The starting design was a 63-residue minibinder built from strands and helices, and it had no dependable modelled position on its target, the N-terminal domain-containing protein of a PadR transcription regulator from Bacillota. All structures and binding outcomes described here came from computer prediction, not from measurement.

Target sequence: MPSLPTLLVLRALESGPMHGYKIARWIEQKSTDTLIMKEGTLYPLLHQLERKGYLKSDWQAVESERKVKVYTLTEKGSGHLENERQEWSLRTEVVQRVLFGKEATSYGVV

Starting binder sequence: MIKATEFTVDGEKSIFVEAEEEELKEYVKLREKLIKQGYEVIFTNNGYEWEYEDVLEYLKKLQ

Predicted starting complex, target first:
């Protein structure tokens, strides 16, 4: 079963490198606060995706007192995102049919 | 209050730790124990991951 949190994280990082807080805010903003990515879910997921090679991270110096960990989508991660996006598209079409009992995709209904 | 969540990736155990600034000394002691138990530790404060050395340097500045 495709992981929605995984899809969202990879999609956020497709837009460019981000630290974890920015990833969470990006998802919340793009979903108009409908999807909330809690830290207790986000950071373990980021770690898992990095270990799988879908992300990489660097500690980047900032002007202030400490380094900030910035995540970047890898080529492997980008390929995985494309596969997940295609599977999500197929699944949502099927779910729409089951929930509403008709062809809804012709008019932009997700 | 320090908040810790265990998780596993590929059979290796990890722990996600959240702490407030006033809990950093407690976190350092907790981290030492967790490392000895074989955990990989992920630490955040205010939504940002901290490199452990930066936590130690911050605590030195508070002296």
């Amino acid at each position: 079963m495709p992981s929605l949190p995984t899809l969202l994280v990879l999609r956020a990082l497709e837009s460019g490198p981000m630290h974890g807080y920015k990833i969470a805010r990006w998802i919340e903003q793009k979903s108009t606060d409908t999807l909330i990515m809690k830290e207790g879910t986000l950071y373990p997921l980021l770690h898992q995706l990095e270990r799988k090679g879908y992300l990489k991270s660097d500690w980047q110096a900032v002007e202030s007192e400490r380094k900030v960990k910035v995540y970047t989508l890898t080529e492997k991660g980008s390929g995985h995102l494309e596969n997940e996006r295609q599977e999500w598209s197929l699944r949502t079409e099927v779910v729409q049919r089951v929930l509403f009992g008709k062809e809804a995709t012709s008019y932009g209904v997700v | 209050m320090i908040k810790a969540t265990e998780f596993t990736v590929d059979g290796e155990k990890s722990i996600f730790v959240e702490a407030e600034e006033e809990e950093l000394k407690e976190y350092v002691k907790l981290r030492e124990k967790l490392i000895k138990q074989g955990y990989e530790v992920i630490f955040t404060n205010n939504g940002y991951e901290w490199e452990y050395e930066d936590v130690l340097e911050y605590l030195k500045k508070l002296q």

The first variant changed E to Q at position 18, in the binder's second strand. With the binder unplaced, the glutamate had no contacts to describe. Against the target, this variant was predicted to perform better than the start, and it became the working design. Q18 formed a hydrogen bond to target E39. Glutamine is about the size of glutamate but neutral, so it probably replaced repulsion between acids with an amide able to donate a hydrogen bond.

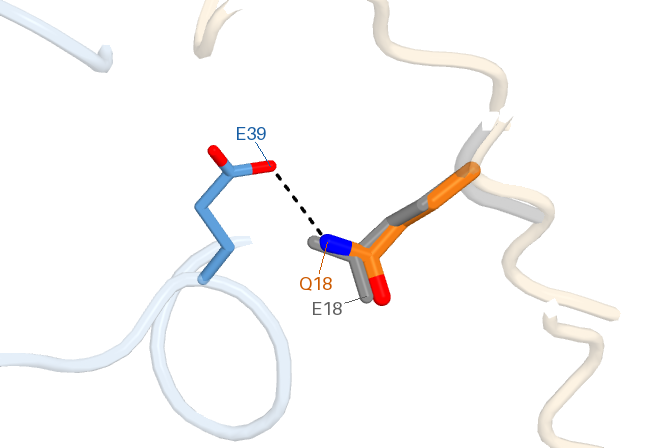
The E to Q edit at position 18 beside target E39, with the old side chain in gray, the new one in orange and target residues in blue. Throughout, dashed lines are the polar contacts of just the one model drawn; the text counts only contacts that most of the models share.

Next came E to S at position 22, in a loop, together with N to L at position 45, in the third strand. Neither old residue kept in contact with the target. The models suggested stronger binding than for the working design, and both edits were kept. The new residues also stayed clear of the target, although the backbone of binder E49 gained a hydrogen bond to target R66. Any effect was probably indirect, and neither edit could be credited alone.

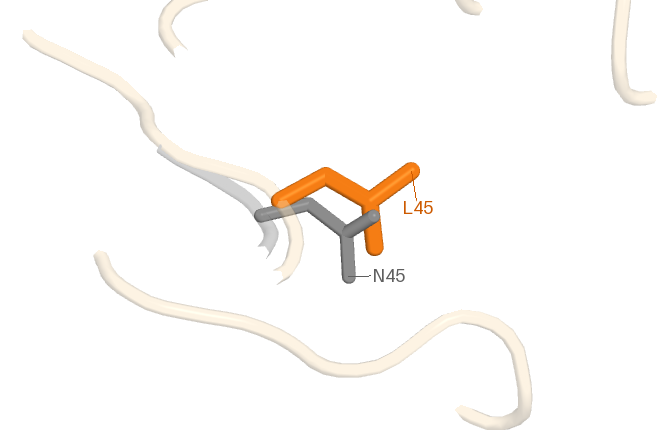
The N to L edit at position 45, with no target residue near enough to draw.

The third variant combined F to M at position 7, in the first strand, with E to D at position 51, in a loop. F7 had rested on target P44 and H47, while E51 lay against target W59 and formed a salt bridge with target K67. The pair seemed to diminish predicted affinity sharply and was dropped. M7 kept P44 but lost H47, whereas D51 kept both of its partners. This hinted that the flat aromatic ring covered the target's helix better than a flexible methionine, though the paired edits left that open.

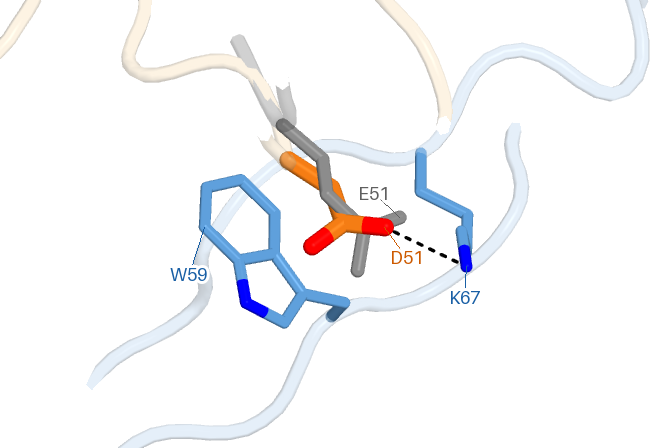
The E to D edit at position 51, with target W59 and K67.

Another variant changed W to I at position 50, a loop site where the tryptophan leaned on target R66. Given this edit, modelled binding dropped, so the tryptophan stayed. I50 still touched R66, but binder E49 lost its salt bridge to target K69 and its backbone bond to R66, and binder E51 lost its salt bridge to K67. New contacts with target V68 and the backbone of K69 apparently did not compensate. The broad indole ring may have held the loop in register.

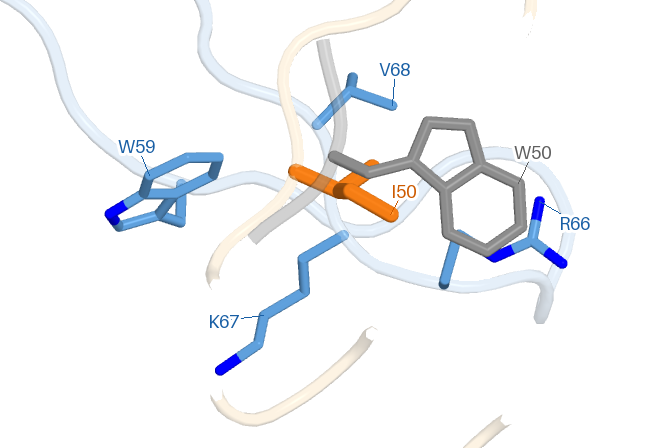
The W to I edit at position 50, with target W59, R66, K67 and V68.

Two helical tyrosines were then replaced, Y to F at position 27 and Y to E at position 58. Neither had a lasting contact with the target. The computed verdict was improved binding, and both edits entered the working design. F27 remained away from the interface, while E58 formed a salt bridge with target R66. Binder D54 lost its bonds to target K67, and E49 its backbone bond to R66. An acid near this basic target loop plausibly helped, but its share could not be separated from that of F27.

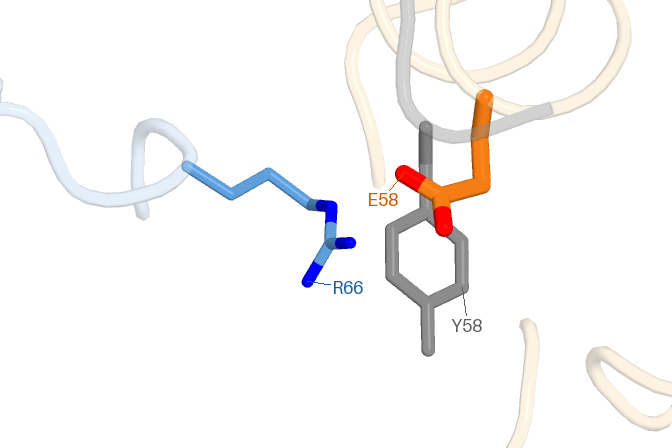
The Y to E edit at position 58, with target R66.

The next edit was Q to N at position 18, where the glutamine was hydrogen bonded to target E39. As a result, predicted affinity decreased steeply, and Q18 was retained. N18 only grazed E39, and the salt bridges from binder D10 to target R51 and from binder E58 to target R66 disappeared, despite some new contacts elsewhere. Asparagine carries the same amide on a shorter arm, so this position seemed to need reach as well as neutrality.

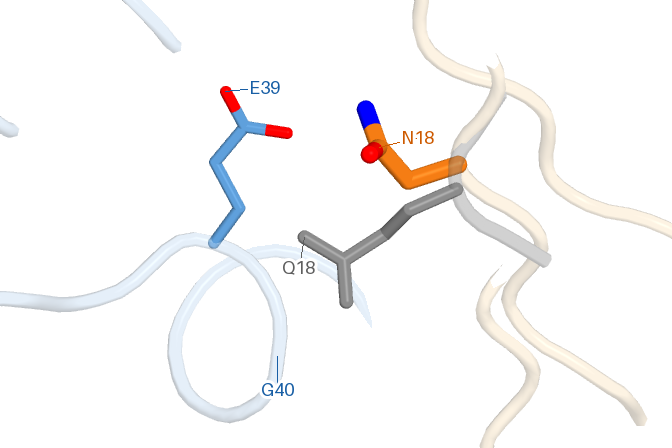
The Q to N edit at position 18, with target E39 and G40.

G to A at position 47, in a loop, was paired with D to N at position 54, in the second helix. The glycine's backbone was hydrogen bonded to target Y43, and the aspartate lay against target R66. This variant was predicted to perform worse than the working design and was set aside. A47 kept the backbone bond, but N54 left R66 and only brushed K67, while binder E51 lost its salt bridge. Removing an acid near basic residues or restricting the loop could each have been responsible.

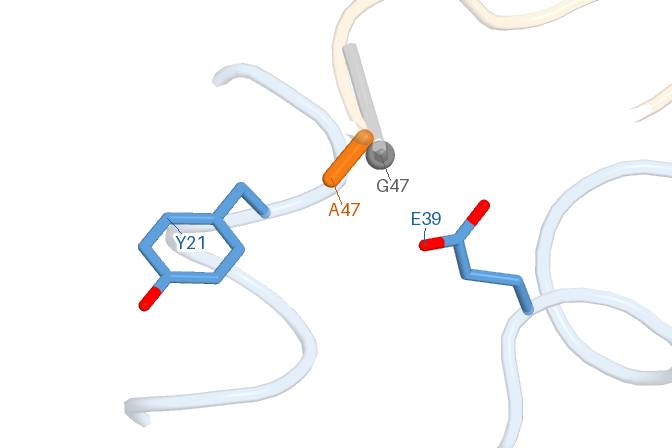
The G to A edit at position 47, with target Y21 and E39.

The following variant made F to I at position 16, in the second strand, and E to D at position 51. F16 had covered target E39, G40, Y43 and P44, and E51 had its contacts with target W59 and K67. The expected binding was much weaker, and neither edit was kept. The binder no longer settled in a reliable position. A glycine leaves a shallow opening on a helix, which a flat ring may have filled better than a branched isoleucine, although position 51 had changed too.

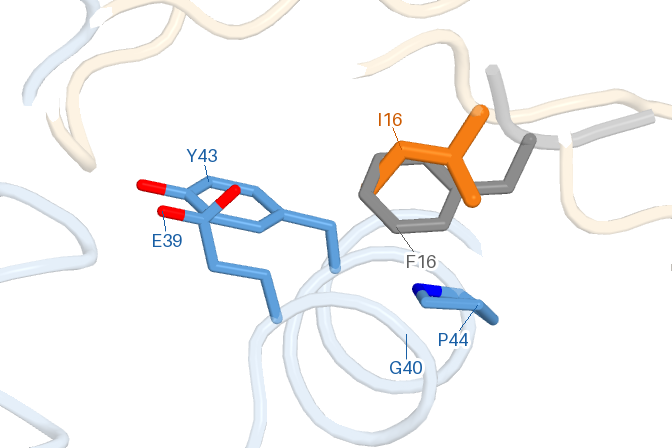
The F to I edit at position 16, with target E39, G40, Y43 and P44.

The same residues, with the same contacts, were then edited differently, F to E at position 16 and E to L at position 51. These edits seemed to reduce modelled affinity greatly and were discarded. Again the binder could not be placed with confidence. Glutamate would have put a charge on a largely nonpolar patch beside target E39, and leucine could not pair with target K67. Either might have been costly.

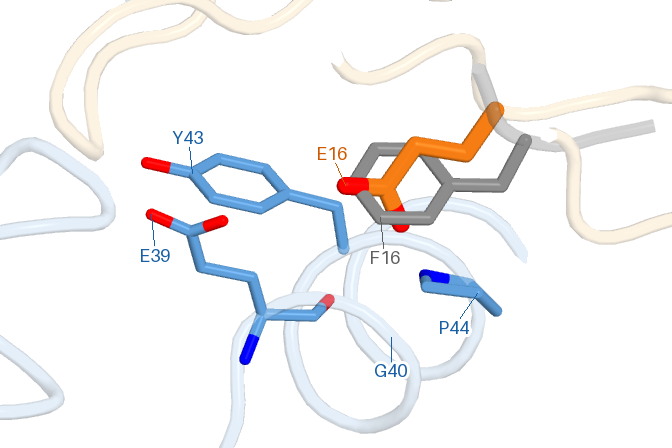
The F to E edit at position 16, with target E39, G40, Y43 and P44.

T to R at position 44, in the third strand, came with E to K at position 58. T44 had been hydrogen bonded to target E39 and nestled against target Y43, while E58 paired with target R66. With these edits, predicted binding fell a long way, leaving the working design as it was. No dependable arrangement emerged. Arginine might have been too bulky for the threonine's place, even with an acid nearby, and lysine would have faced a like charge in R66.

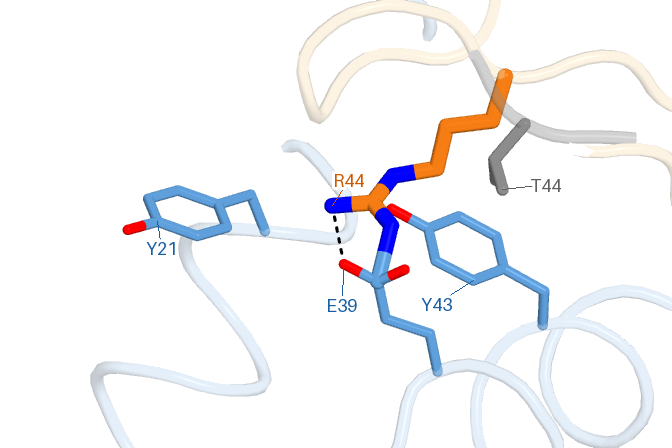
The T to R edit at position 44, with target Y21, E39 and Y43.

A single edit followed, E to K at position 49. This loop glutamate lay against target Y43, K69 and Y71, with a salt bridge to K69 and a hydrogen bond to Y71. The prediction was weakened binding, so E49 stayed. K49 touched Y43, W59 and K69 but lost Y71. The reversal probably cost both polar bonds while placing a positive charge close to the target's lysine.

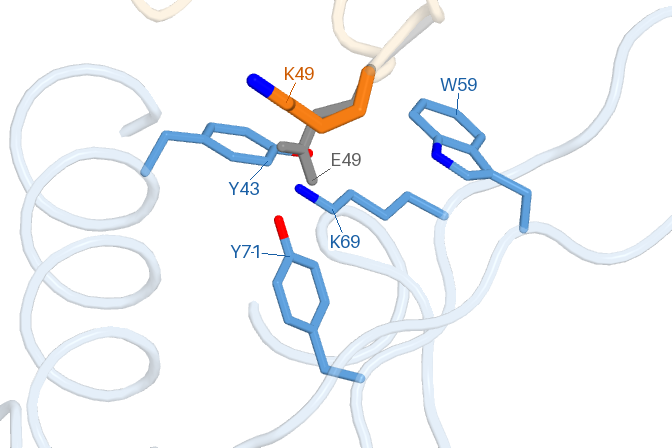
The E to K edit at position 49, with target Y43, W59, K69 and Y71.

Then came S to A at position 14, a second-strand residue with no regular target contact. As a result, computed affinity increased, and the edit joined the working design. A14 made no steady contact either, but binder F7 gained packing on target Q48 and binder V9 on target H47, while binder Y48 lost its packing on target Y21. The less polar side chain may have helped seat the neighbouring strand, though the contacts did not establish how.

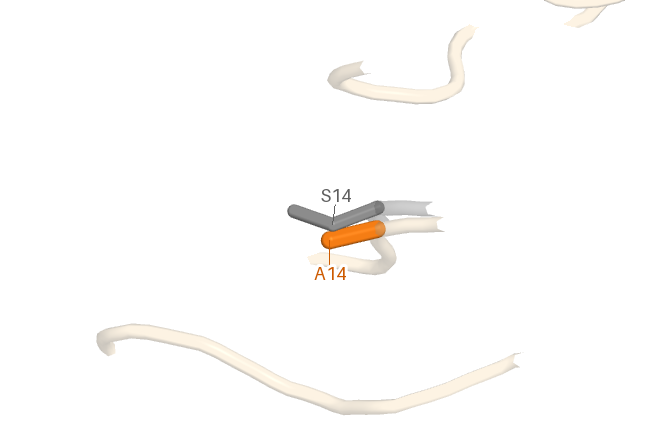
The S to A edit at position 14, with no target residue within drawing range.

E to D at position 51 was now tried alone, at the glutamate that touched target W59 and paired with target K67. The variant was predicted to perform on par with the working design and was not adopted. D51 preserved both interactions, and binder D54 regained its bonds to K67. Either acid apparently served here. That pointed to F to M at position 7 and F to I at position 16 as the likelier causes of the earlier losses, although the design had changed since then.

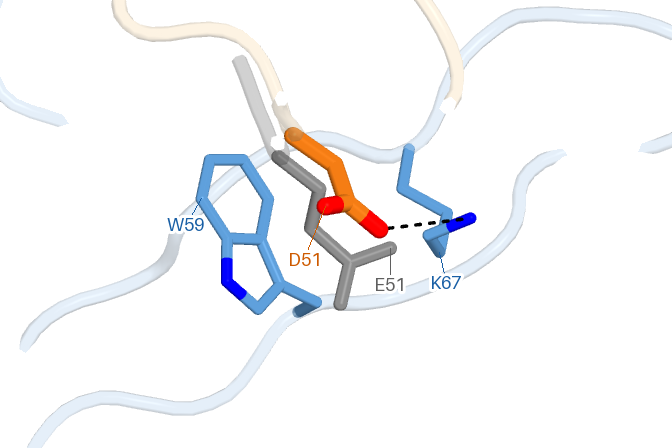
The E to D edit at position 51, with target W59 and K67.

The next variant combined Y to V at position 48 with E to F at position 49. The loop tyrosine only skimmed target H19 and Y21, while E49 held its bonds to target K69 and Y71. Far weaker binding was expected, and the pair was dropped. V48 had no steady contact. F49 packed on target Y43, W59, K69 and Y71 but made neither polar bond. Binder I42 also lost target Y43, and binder T44 its bond to E39. Packing seemed a poor substitute for the acid, though V48 may have contributed.

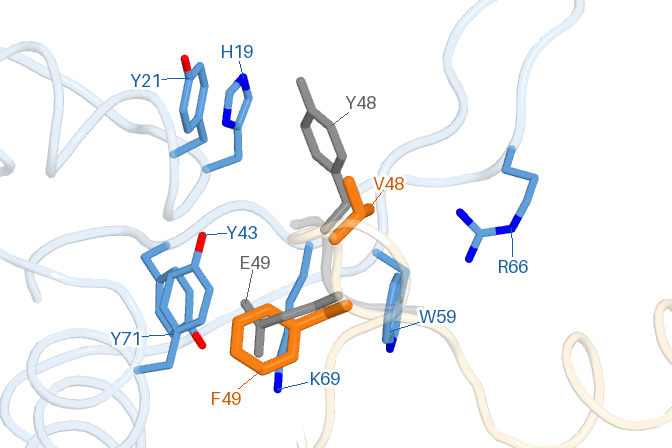
The E to F edit at position 49 and Y to V edit at position 48, with target H19, Y21, Y43, W59, R66, K69 and Y71.

E to V at position 49 changed only that glutamate, the partner of target K69 and Y71. It seemed to diminish predicted affinity severely and was not kept. V49 touched target Y43, W59 and K69 without bonding to them, and binder I42 lost Y43. A new hydrogen bond from binder E51 to W59 was evidently not enough. Since a neutral residue also fared poorly, the carboxylate's own bonds probably mattered, beyond simply avoiding repulsion.

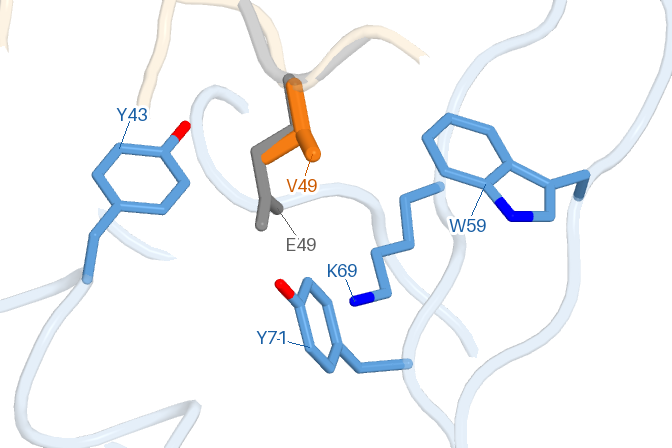
The E to V edit at position 49, with target Y43, W59, K69 and Y71.

E to K at position 49 was then repeated with A14 in place, again replacing the partner of target K69 and Y71. Modelled binding dropped heavily this time, and the glutamate remained. K49 once more sat near the like charge of K69. Binder I42 lost target Y43, while binder D54 gained a salt bridge to target K67. The likely cause was the same as before, though the contacts did not clearly explain the larger loss.

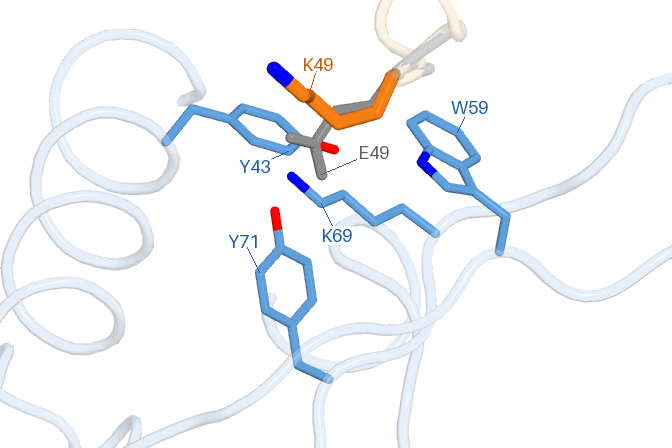
The E to K edit at position 49, with target Y43, W59, K69 and Y71.

E to F at position 49 was also combined with W to Q at position 50, replacing the acid bonded to target K69 and Y71 and the ring resting on target R66. The computed verdict was greatly weakened binding, and neither edit was carried forward. F49 again offered only packing, and Q50 left R66 and scarcely reached target W59. Binder I42 lost its packing on Y43, and T44 its bond to E39. Both positions had been sensitive alone, so both edits may have contributed.

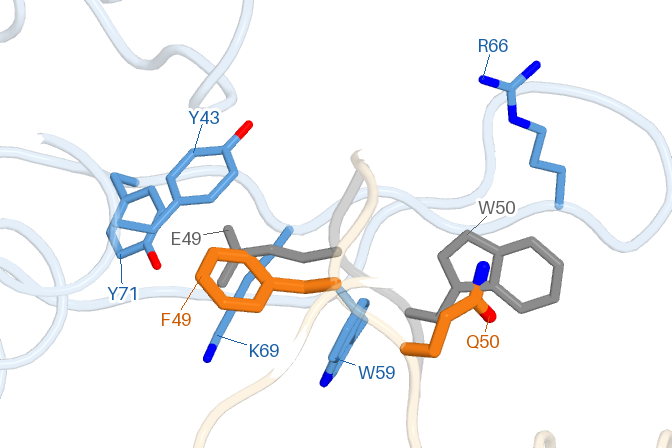
The E to F edit at position 49 and W to Q edit at position 50, with target Y43, W59, R66, K69 and Y71.

The best design overall was the one reached with S to A at position 14, which also carried Q18, S22, F27, L45 and E58. It had a confidently modelled interface and was predicted to bind far better than the start.

Final binder sequence: MIKATEFTVDGEKAIFVQAEESELKEFVKLREKLIKQGYEVIFTLNGYEWEYEDVLEELKKLQ

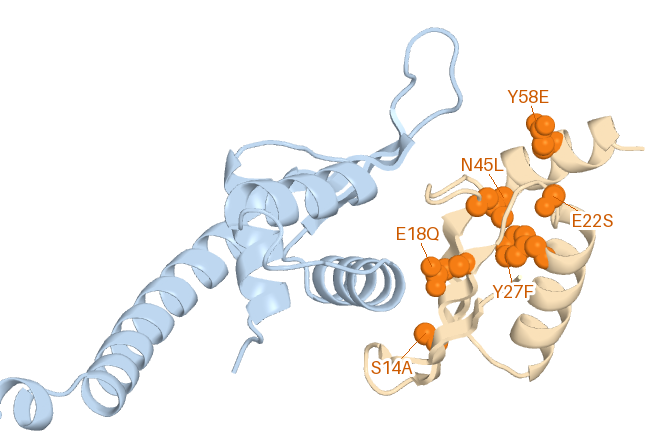
The whole final complex, with the target in pale blue, the binder in pale orange and the side chains that differ from the start as orange spheres.

Along the target's helical face, the predictions favored aromatic rings at binder position 7, over P44, H47 and Q48, and at position 16, over E39, G40, Y43 and P44. Target E39 was best served by a long, neutral amide at position 18, with binder T44 supplying another hydrogen bond. Binder T8, V9 and I42 added contacts, and binder D10 and E40 paired with target R51, though none of these was edited.

At the target's basic loop and adjoining strands, the predictions favored glutamate at position 49 for K69 and Y71, tryptophan at position 50 for R66, and either acid at position 51 for K67. Alanine at position 14 helped indirectly, while the salt bridge from binder E58 was not a steady feature of the final interface. The predictions argued against an acid or a shorter amide at position 18, a positive or nonpolar residue at position 49, and shrinking the tryptophan at position 50. Less directly, they also argued against giving up either phenylalanine at positions 7 and 16.